# Interface replacements in an antibody Fv designed against a HicB family protein

The starting design was an antibody Fv modelled against a HicB family protein from Negativicutes. Its heavy chain lay mainly along an acidic helical face, while its light chain covered the neighbouring strands and loops.

Target sequence: MKEDLQYYMSLPYREVIEADPSGGFVGHIAELPGCITQAETKTALLDLLDDAKEEWLAAALEDGVAIPEPARAEDYSGRFNLRLPKSLHKDLALTAKMEGVSLNQLAMCLIAGGLKASAAKQ

Starting design: VH: QVQLVQSGAEVKKPGSSVKVSCKASGGTRSSALISWVRQAPGQGLEYLGEVYPKRGITNYNKKFKGRVTITADKSTSTAYMELSSLRSEDTAVYYCARGSDGYDESPRDLAYWGQGTMVTVSS VL: DVVMTQSPLSLPVTLGQPASISCRSSQSLVGIFDITFLNWFQQRPGQSPRRLIYKASNRASGVPDRFSGSGSGTDFTLKISRVEAEDVGVYYCMQNRTLQVTFGQGTKLEIK

Backbone model:
């Protein structure tokens, strides 16, 4: 790890905030596992999240642990190779034909739906 | 390692106020959350509220309707809990507790406890 | 507020035998990162509470391995594999899933 605390603190980590049904707010840093806090107001929560982020990163740097960085869309081409069992490939192709879309379009919709469902469970 | 030392026992009259101190020492996170919990004689534990000393941010148990004020002095690593308009049912042992040093854990995990301060409210 | 219900409230146990304490929450204690916000505390007679278990199943530093926690969602168990004389006291579960932290009523463990 050659980067310092200031470098990581400058990165656009995603702060996720949700109102809690029982009152107040809960927040976490999406890319930093276990970086969680709660507060009565959004303003207080943002302050606590900044402090929690700093402490998480400082401890990780001291321990020499790899630090996740926020993902950026420009880092990805949008292309990858996928290999499927023959039966799954057939089902996907037949479903795409029945729905009047390309195999690629159907796969993209299914992947997007699956990612959305996975995020909702967290 | 982490130690929480509280002020001594108090005897108070109804309608007055009490202020209990909690001095924290040790540990690796000097800005850890300090919570207050009380226990009436023969009863269970009841959360009162908390302070995040670095920022002075507080959260209170709504049952106490503004009778509790929790503060901190980070220069002395001391938290304070003041309970006003005392009633006989406020007779209890008052504990302070501190979150763990784990930065990837809940700040309200009450990992370390003070020795307790007996507050007796009698006429 | 999240209601925490313990059973039994009184638990006489023979030395050397196992003990089991149940805690149920009125709502799920699972939160972000699939963390379960359930803690167990021991309070020996005349002493301050001591944390035994955090995140439902993680033993706190210095806690003997005869103590274990299990469960998820709304149903939780604290187990002591072989009760020793020093285990006498009151055991509390606590949820810190919400800002309004709440405790169970306590379970008094006694040697019979």
């Amino acid at each position: 790890m050659k980067e310092d605390l200031q470098y990581y603190m400058s990165l656009p980590y995603r702060e996720v905030i949700e109102a809690d049904p029982s009152g107040g707010f809960v927040g976490h840093i999406a890319e930093l596992p276990g970086c969680i806090t709660q507060a009565e107001t959004k303003t207080a929560l943002l302050d606590l999240l900044d402090d929690a982020k700093e402490e998480w990163l400082a401890a990780a740097l001291e321990d020499g642990v790899a630090i996740p960085e926020p993902a950026r869309a420009e880092d990805y081409s949008g292309r990858f190779n996928l290999r499927l069992p023959k039966s799954l490939h057939k089902d996907l192709a037949l479903t795409a034909k029945m729905e009047g879309v390309s195999l690629n379009q159907l796969a993209m919709c299914l992947i997007a739906g699956g990612l959305k469902a996975s995020a909702a469970k967290q | 390692q982490v130690q929480l030392v509280q002020s001594g026992a108090e005897v108070k009259k109804p309608g007055s106020s009490v202020k209990v101190s909690c001095k924290a020492s040790g540990g690796t996170r000097s800005s850890a959350l300090i919570s207050w919990v009380r226990q009436a004689p023969g009863q269970g534990l009841e959360y009162l509220g908390e302070v995040y000393p670095k920022r002075g941010i507080t959260n209170y148990n709504k049952k106490f309707k503004g009778r509790v004020t929790i503060t901190a002095d980070k220069s002395t690593s001391t938290a304070y809990m003041e309970l006003s308009s005392l009633r006989s049912e406020d007779t209890a042992v008052y504990y302070c507790a501190r979150g763990s040093d784990g930065y990837d854990e809940s700040p309200r995990d009450l990992a370390y406890w003070g020795q307790g301060t007996m507050v007796t409210v009698s006429s | 507020d999240v209601v925490m219900t313990q059973s039994p409230l009184s638990l006489p146990v023979t030395l050397g035998q196992p003990a089991s304490i149940s805690c149920r929450s009125s709502q799920s204690l699972v939160g972000i990162f699939d963390i379960t916000f359930l803690n167990w505390f021991q309070q020996r007679p005349g002493q301050s509470p001591r944390r035994l278990i955090y995140k439902a199943s993680n033993r706190a530093s210095g806690v003997p391995d005869r103590f274990s926690g299990s469960g998820s969602g709304t149903d939780f168990t604290l187990k002591i594999s072989r009760v020793e004389a020093e285990d006498v006291g009151v055991y509390y579960c606590m949820q810190n899933r919400t800002l309004q932290v709440t405790f169970g009523q306590g379970t008094k463990l006694e040697i019979k």

All structures and effects reported here came from computational prediction, and none was measured. Numbering is sequential along each chain; H: and L: mark the binder's heavy and light chains, and target residues have no prefix.

On the helical face, H:R29 formed a salt bridge with E55, H:K54 with D51, and H:R55 with D47 and D51. H:Y52 and H:I57 rested against L48, and H:Y103 against W56. In the light chain, L:I32 and L:F33 covered H28 and I36, L:R97 paired with D20, and L:L99 lay along Q38, A39 and E40. This design was the initial running best.

## Round 1: H:R29H

Histidine replaced the CDR-H1 arginine that paired with E55. The H:R29H variant was predicted to underperform the running best and was set aside.

The histidine could not be placed reliably, so the contacts did not explain the result. The cost may have come from introducing histidine rather than from losing the salt bridge.

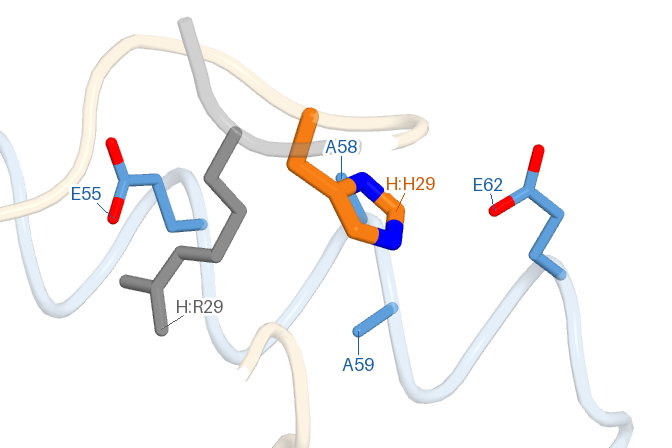
The H:R29H site with target E55, A58, A59 and E62, showing the old side chain in gray, the new one in orange and target residues in blue. Each close-up shows one of several predicted models, with close polar atoms joined by dashes; some don't hold up in repeat predictions, and the text doesn't count them.

## Round 2: H:E105F

Phenylalanine replaced a CDR-H3 glutamate that only grazed G34. In the H:E105F variant, predicted recognition of the target improved over the running best, and the replacement was carried forward.

The phenylalanine also made only marginal contact with G34, but nearby H:Y103 now reached A60, D63 and V65. The benefit may therefore have been indirect: removing a negative charge near an acidic surface could have let the loop settle more closely.

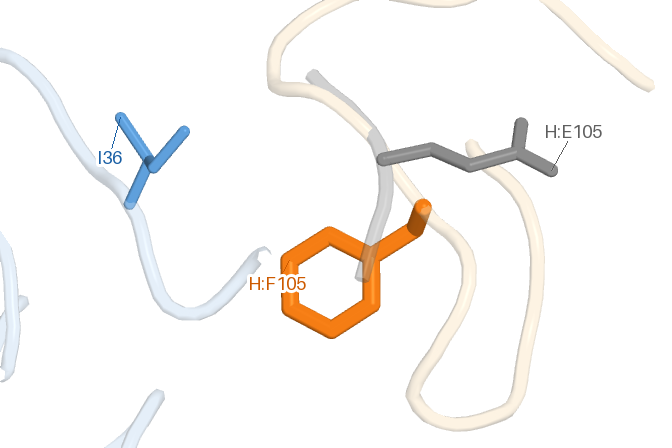
The H:E105F site with target I36.

## Round 3: L:F33Q

Glutamine replaced the CDR-L1 phenylalanine that lay against H28, P33, G34 and I36. The L:F33Q variant was predicted to bind more tightly than the running best and took its place.

Glutamine retained contact with H28 and I36 and formed hydrogen bonds to H28 and the backbone of I29, L32 and G34. Elsewhere, H:P107 met T37, L:I32 met G27 and L:F37 met I36, while H:R108 lost a hydrogen bond to Q38. An amide suits exposed backbone, but the gain may have owed more to removal of a bulky ring, which could have allowed the surrounding loops to approach.

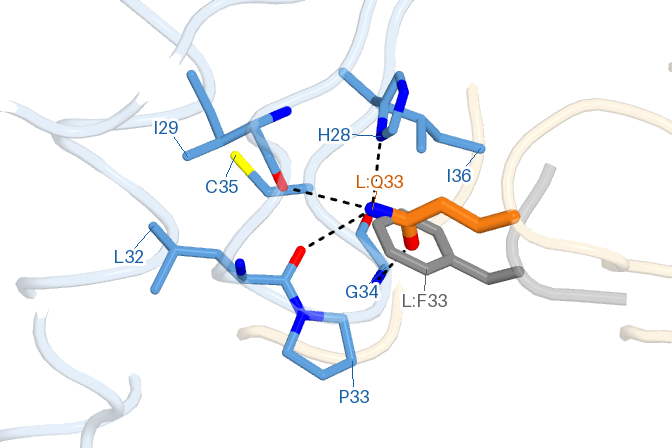
The L:F33Q site with target H28, I29 and L32 through I36.

## Round 4: H:R55H

Histidine replaced the CDR-H2 arginine that formed salt bridges with D47 and D51. H:R55H made essentially no difference to predicted complex formation, and arginine was retained.

Histidine touched both aspartates and hydrogen-bonded to D51. That polar contact may have sufficed, particularly with H:K54 still supplying positive charge nearby.

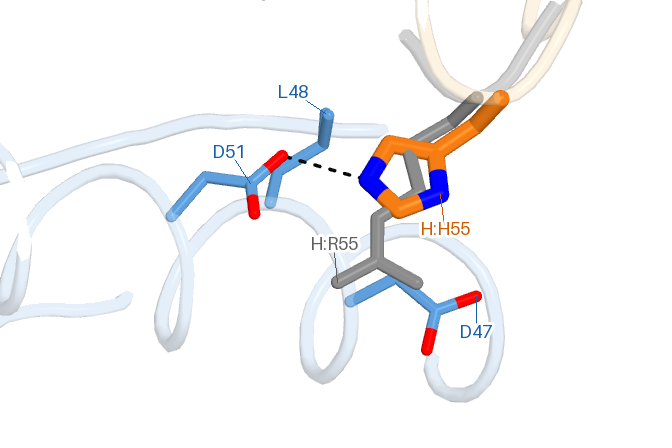
The H:R55H site with target D47, L48 and D51.

## Round 5: H:L33A + H:Y103R

Alanine replaced H:L33 in CDR-H1, which had no persistent target contact, and arginine replaced H:Y103 in CDR-H3. The tyrosine had rested on W56, A59, A60, D63 and V65, with a backbone hydrogen bond to W56. The pair was predicted to outperform the running best, and both replacements were carried forward.

H:A33 likewise made no lasting contact. H:R103 stayed against W56, A59 and A60 and formed a salt bridge with D63. H:P107 gained contact with Q38 and L:T98 with S22, while the H:R108 hydrogen bond moved from the backbone of Q38 to its side chain. Arginine plausibly suited this site because its aliphatic stem could cover nonpolar surface while its tip reached an acid. Neither replacement was tested alone, however, so the credit could not be assigned.

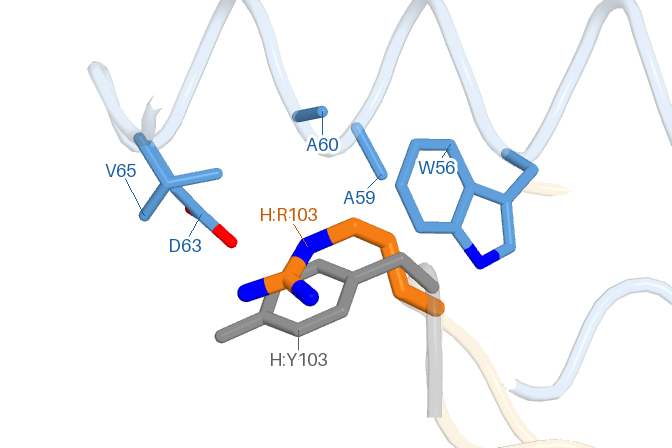
The H:Y103R site with target W56, A59, A60, D63 and V65.

## Round 6: L:Q33I

Isoleucine replaced the glutamine that touched H28 and I36 and hydrogen-bonded to H28 and the nearby backbone. In the L:Q33I variant, computed recognition was about equal to that of the running best, which remained unchanged.

Isoleucine preserved the packing against H28 and I36 without the hydrogen bonds. This suggested that fit mattered more than polarity here, since both glutamine and isoleucine are smaller than the original phenylalanine.

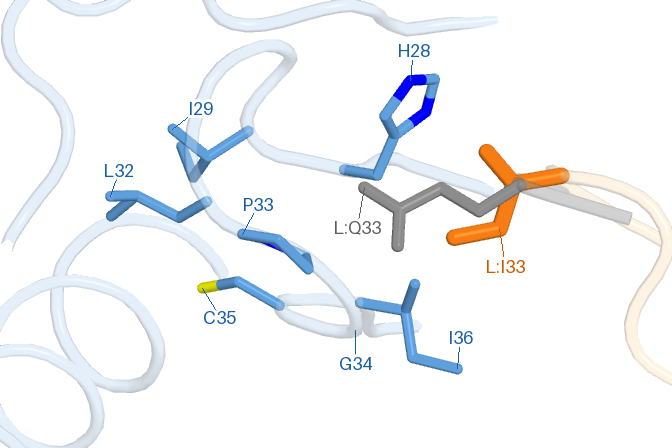
The L:Q33I site with target H28, I29 and L32 through I36.

## Round 7: H:S31K

Lysine replaced the CDR-H1 serine that touched D51 and made side-chain and backbone hydrogen bonds to E55. The H:S31K variant was expected to bind about as tightly as the running best and was not adopted.

Lysine kept the D51 contact and the backbone bond, exchanging the side-chain bond for a salt bridge with E54. H:R103 reached V65 and H:R55 bonded to the D47 backbone, but H:F105 lost C35 and W56, H:P107 lost Q38, and H:D101 approached the like-charged E55. These changes may have cancelled out.

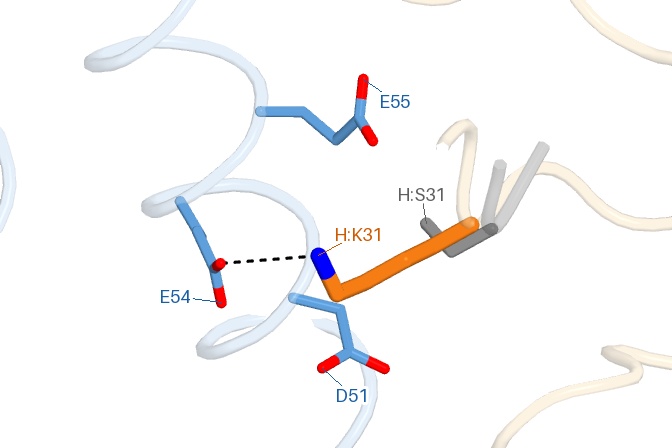
The H:S31K site with target D51, E54 and E55.

## Round 8: L:T98N

Asparagine replaced the CDR-L3 threonine that rested against S22. L:T98N had no appreciable effect on modelled complex formation, and threonine stayed.

Asparagine made the same contact, suggesting that either small polar side chain could serve beside this target loop.

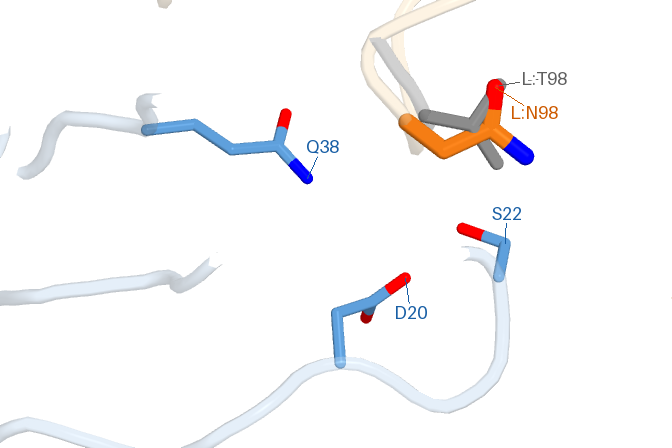
The L:T98N site with target D20, S22 and Q38.

## Round 9: L:F37M

Methionine replaced the CDR-L1 phenylalanine that contacted I36. The L:F37M variant roughly matched the running best in the predictions and was not carried forward.

Methionine also lay against I36, so this hydrophobic contact apparently did not require an aromatic ring.

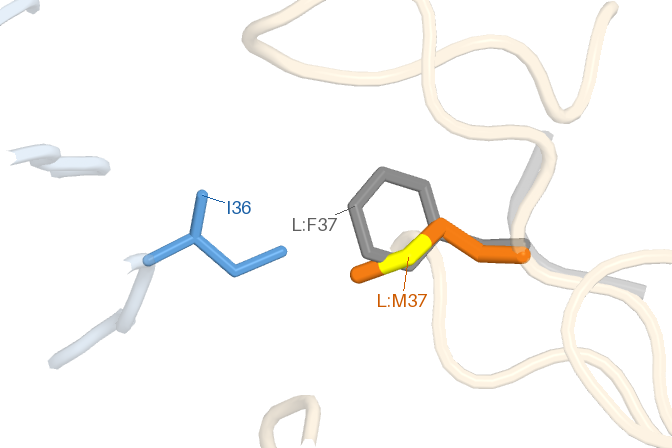
The L:F37M site with target I36.

## Round 10: H:R108N

Asparagine replaced the CDR-H3 arginine that hydrogen-bonded to Q38. Predicted recognition by the H:R108N variant was comparable to that of the running best, and arginine was kept.

The shorter side chain scarcely reached Q38, and L:T98 lost contact with S22. Both interactions therefore appeared to contribute little.

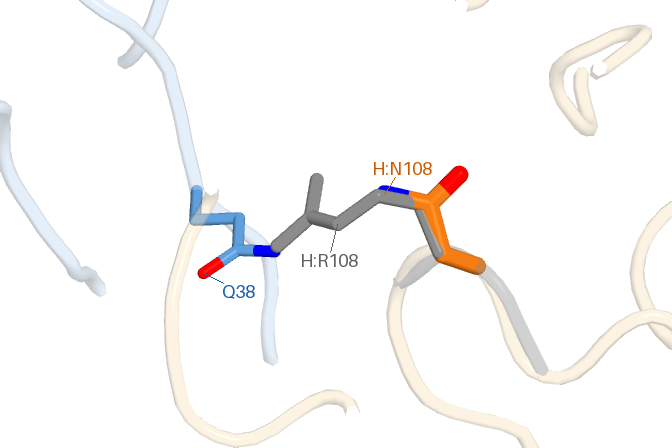
The H:R108N site with target Q38.

## Round 11: L:F37N

Asparagine replaced L:F37, putting a small polar group where the ring had met I36. The L:F37N variant was predicted to bind about as tightly as the running best, which was retained.

Asparagine had no consistent target contact, and L:Q33 lost its hydrogen bonds to H28 and the backbone of I29 and L32. The result implied that both these bonds and the packing from L:F37 were dispensable.

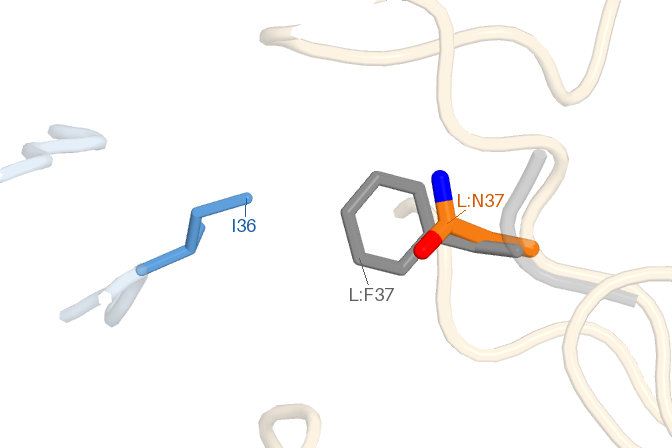
The L:F37N site with target I36.

## Round 12: H:F105W + L:F37T

Tryptophan replaced H:F105, which by now sat against C35, A52 and W56, and threonine replaced L:F37 beside I36. Together they left computed complex formation essentially unchanged, and neither was adopted.

Tryptophan contacted A52 and W56 but not C35, while threonine made no lasting contact. H:P107 lost I36 and Q38, and L:I32 lost G27. The larger ring might have offset these losses, or the contacts might have mattered little; the paired change could not distinguish these explanations.

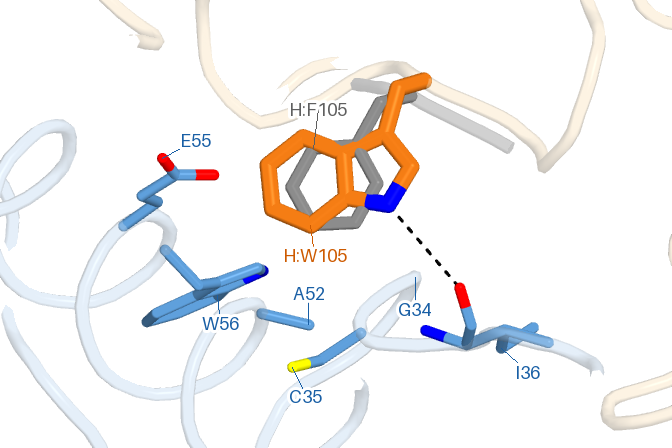
The H:F105W site with target G34, C35, I36, A52, E55 and W56.

## Round 13: H:R29Q

Glutamine replaced the arginine that lay against E55 and formed a salt bridge with it. The H:R29Q variant was predicted to be on a par with the running best, and arginine remained.

Glutamine only brushed E55. H:R55 gained a bond to the D47 backbone, H:D101 moved close to E55, and H:F105 and H:P107 lost some packing. The salt bridge thus seemed unnecessary in this background, consistent with a histidine-specific cost in round 1, although that round used the starting design.

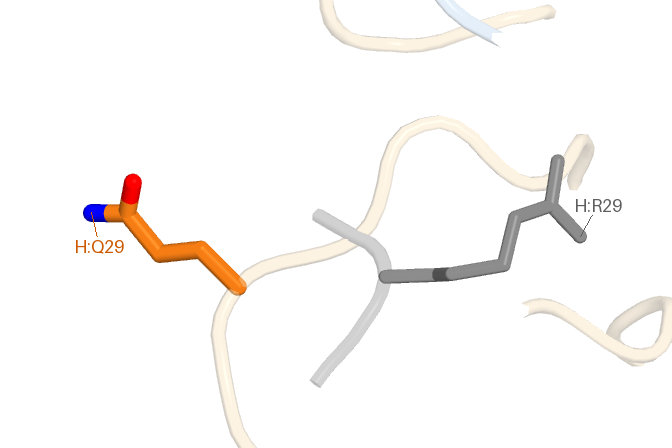
The H:R29Q site with the previous binder superimposed on the new pose and no target residue near enough to be drawn.

## Round 14: H:D101T + L:Q33E

Threonine replaced H:D101 in CDR-H3, which had no stable target contact. Glutamate replaced L:Q33, which touched H28 and I36 and bonded to H28 and the nearby backbone. In this variant, predicted recognition was about equal to that of the running best, and neither replacement was kept.

Threonine reached E55. Glutamate contacted H28, P33 and I36 and kept the hydrogen bonds to H28 and the G34 backbone, but not those to I29 and L32, probably because a carboxylate cannot donate them. H:R55 bonded to the D47 backbone, while H:R103 lost A59 and H:F105 lost C35 and A52. The replacements may have been individually neutral or mutually offsetting.

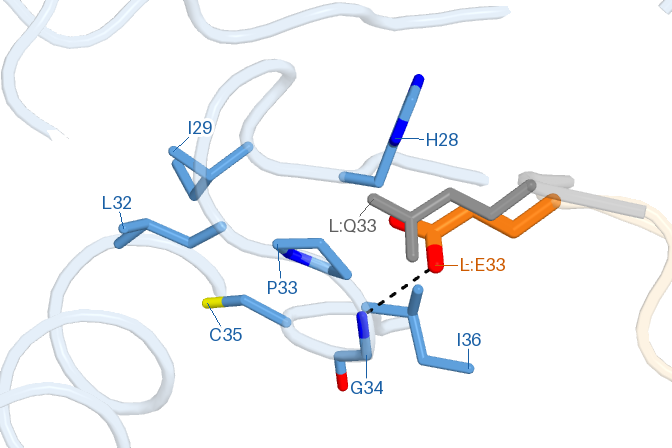
The L:Q33E site with target H28, I29 and L32 through I36.

## Final design

The best design overall was that of round 5, carrying H:L33A + H:Y103R + H:E105F + L:F33Q. It ranked far above the starting design in the predictions, and its interface was modelled with confidence.

Final sequence: VH: QVQLVQSGAEVKKPGSSVKVSCKASGGTRSSAAISWVRQAPGQGLEYLGEVYPKRGITNYNKKFKGRVTITADKSTSTAYMELSSLRSEDTAVYYCARGSDGRDFSPRDLAYWGQGTMVTVSS VL: DVVMTQSPLSLPVTLGQPASISCRSSQSLVGIQDITFLNWFQQRPGQSPRRLIYKASNRASGVPDRFSGSGSGTDFTLKISRVEAEDVGVYYCMQNRTLQVTFGQGTKLEIK

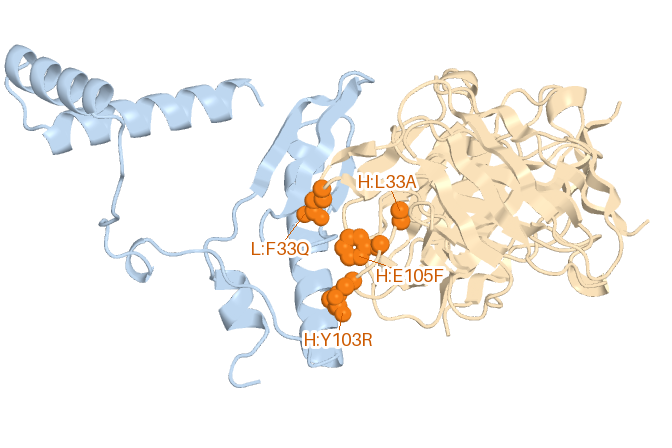
The whole final complex, with the target in pale blue, the binder in pale orange and side chains that differ from the start as orange spheres.

## What the predictions favored

Along the acidic helical face, the predictions favored basic or hydrogen-bonding side chains: H:R29 and H:S31 at E55, H:K54 at D51 and E54, and H:R55 at D47 and D51. Adding or removing individual salt bridges there could leave the outcome unchanged. CDR-H3 fared best with an aromatic residue such as H:F105 against A52 and W56, and with H:R103 spanning W56 to D63, the latter assessed only alongside H:A33.

Beside H28 and I36, the preferred residue at L:33 was medium-sized and nonaromatic, with glutamine and isoleucine performing alike. L:37, L:98 and H:108 tolerated the alternatives tried. Packing by H:Y52, H:I57, H:P107, L:I32, L:I35 and L:L99, together with the salt bridge from L:R97 to D20, completed the modelled interface, although these positions were never varied. The predictions argued against histidine at H:29, glutamate at H:105 and phenylalanine at L:33.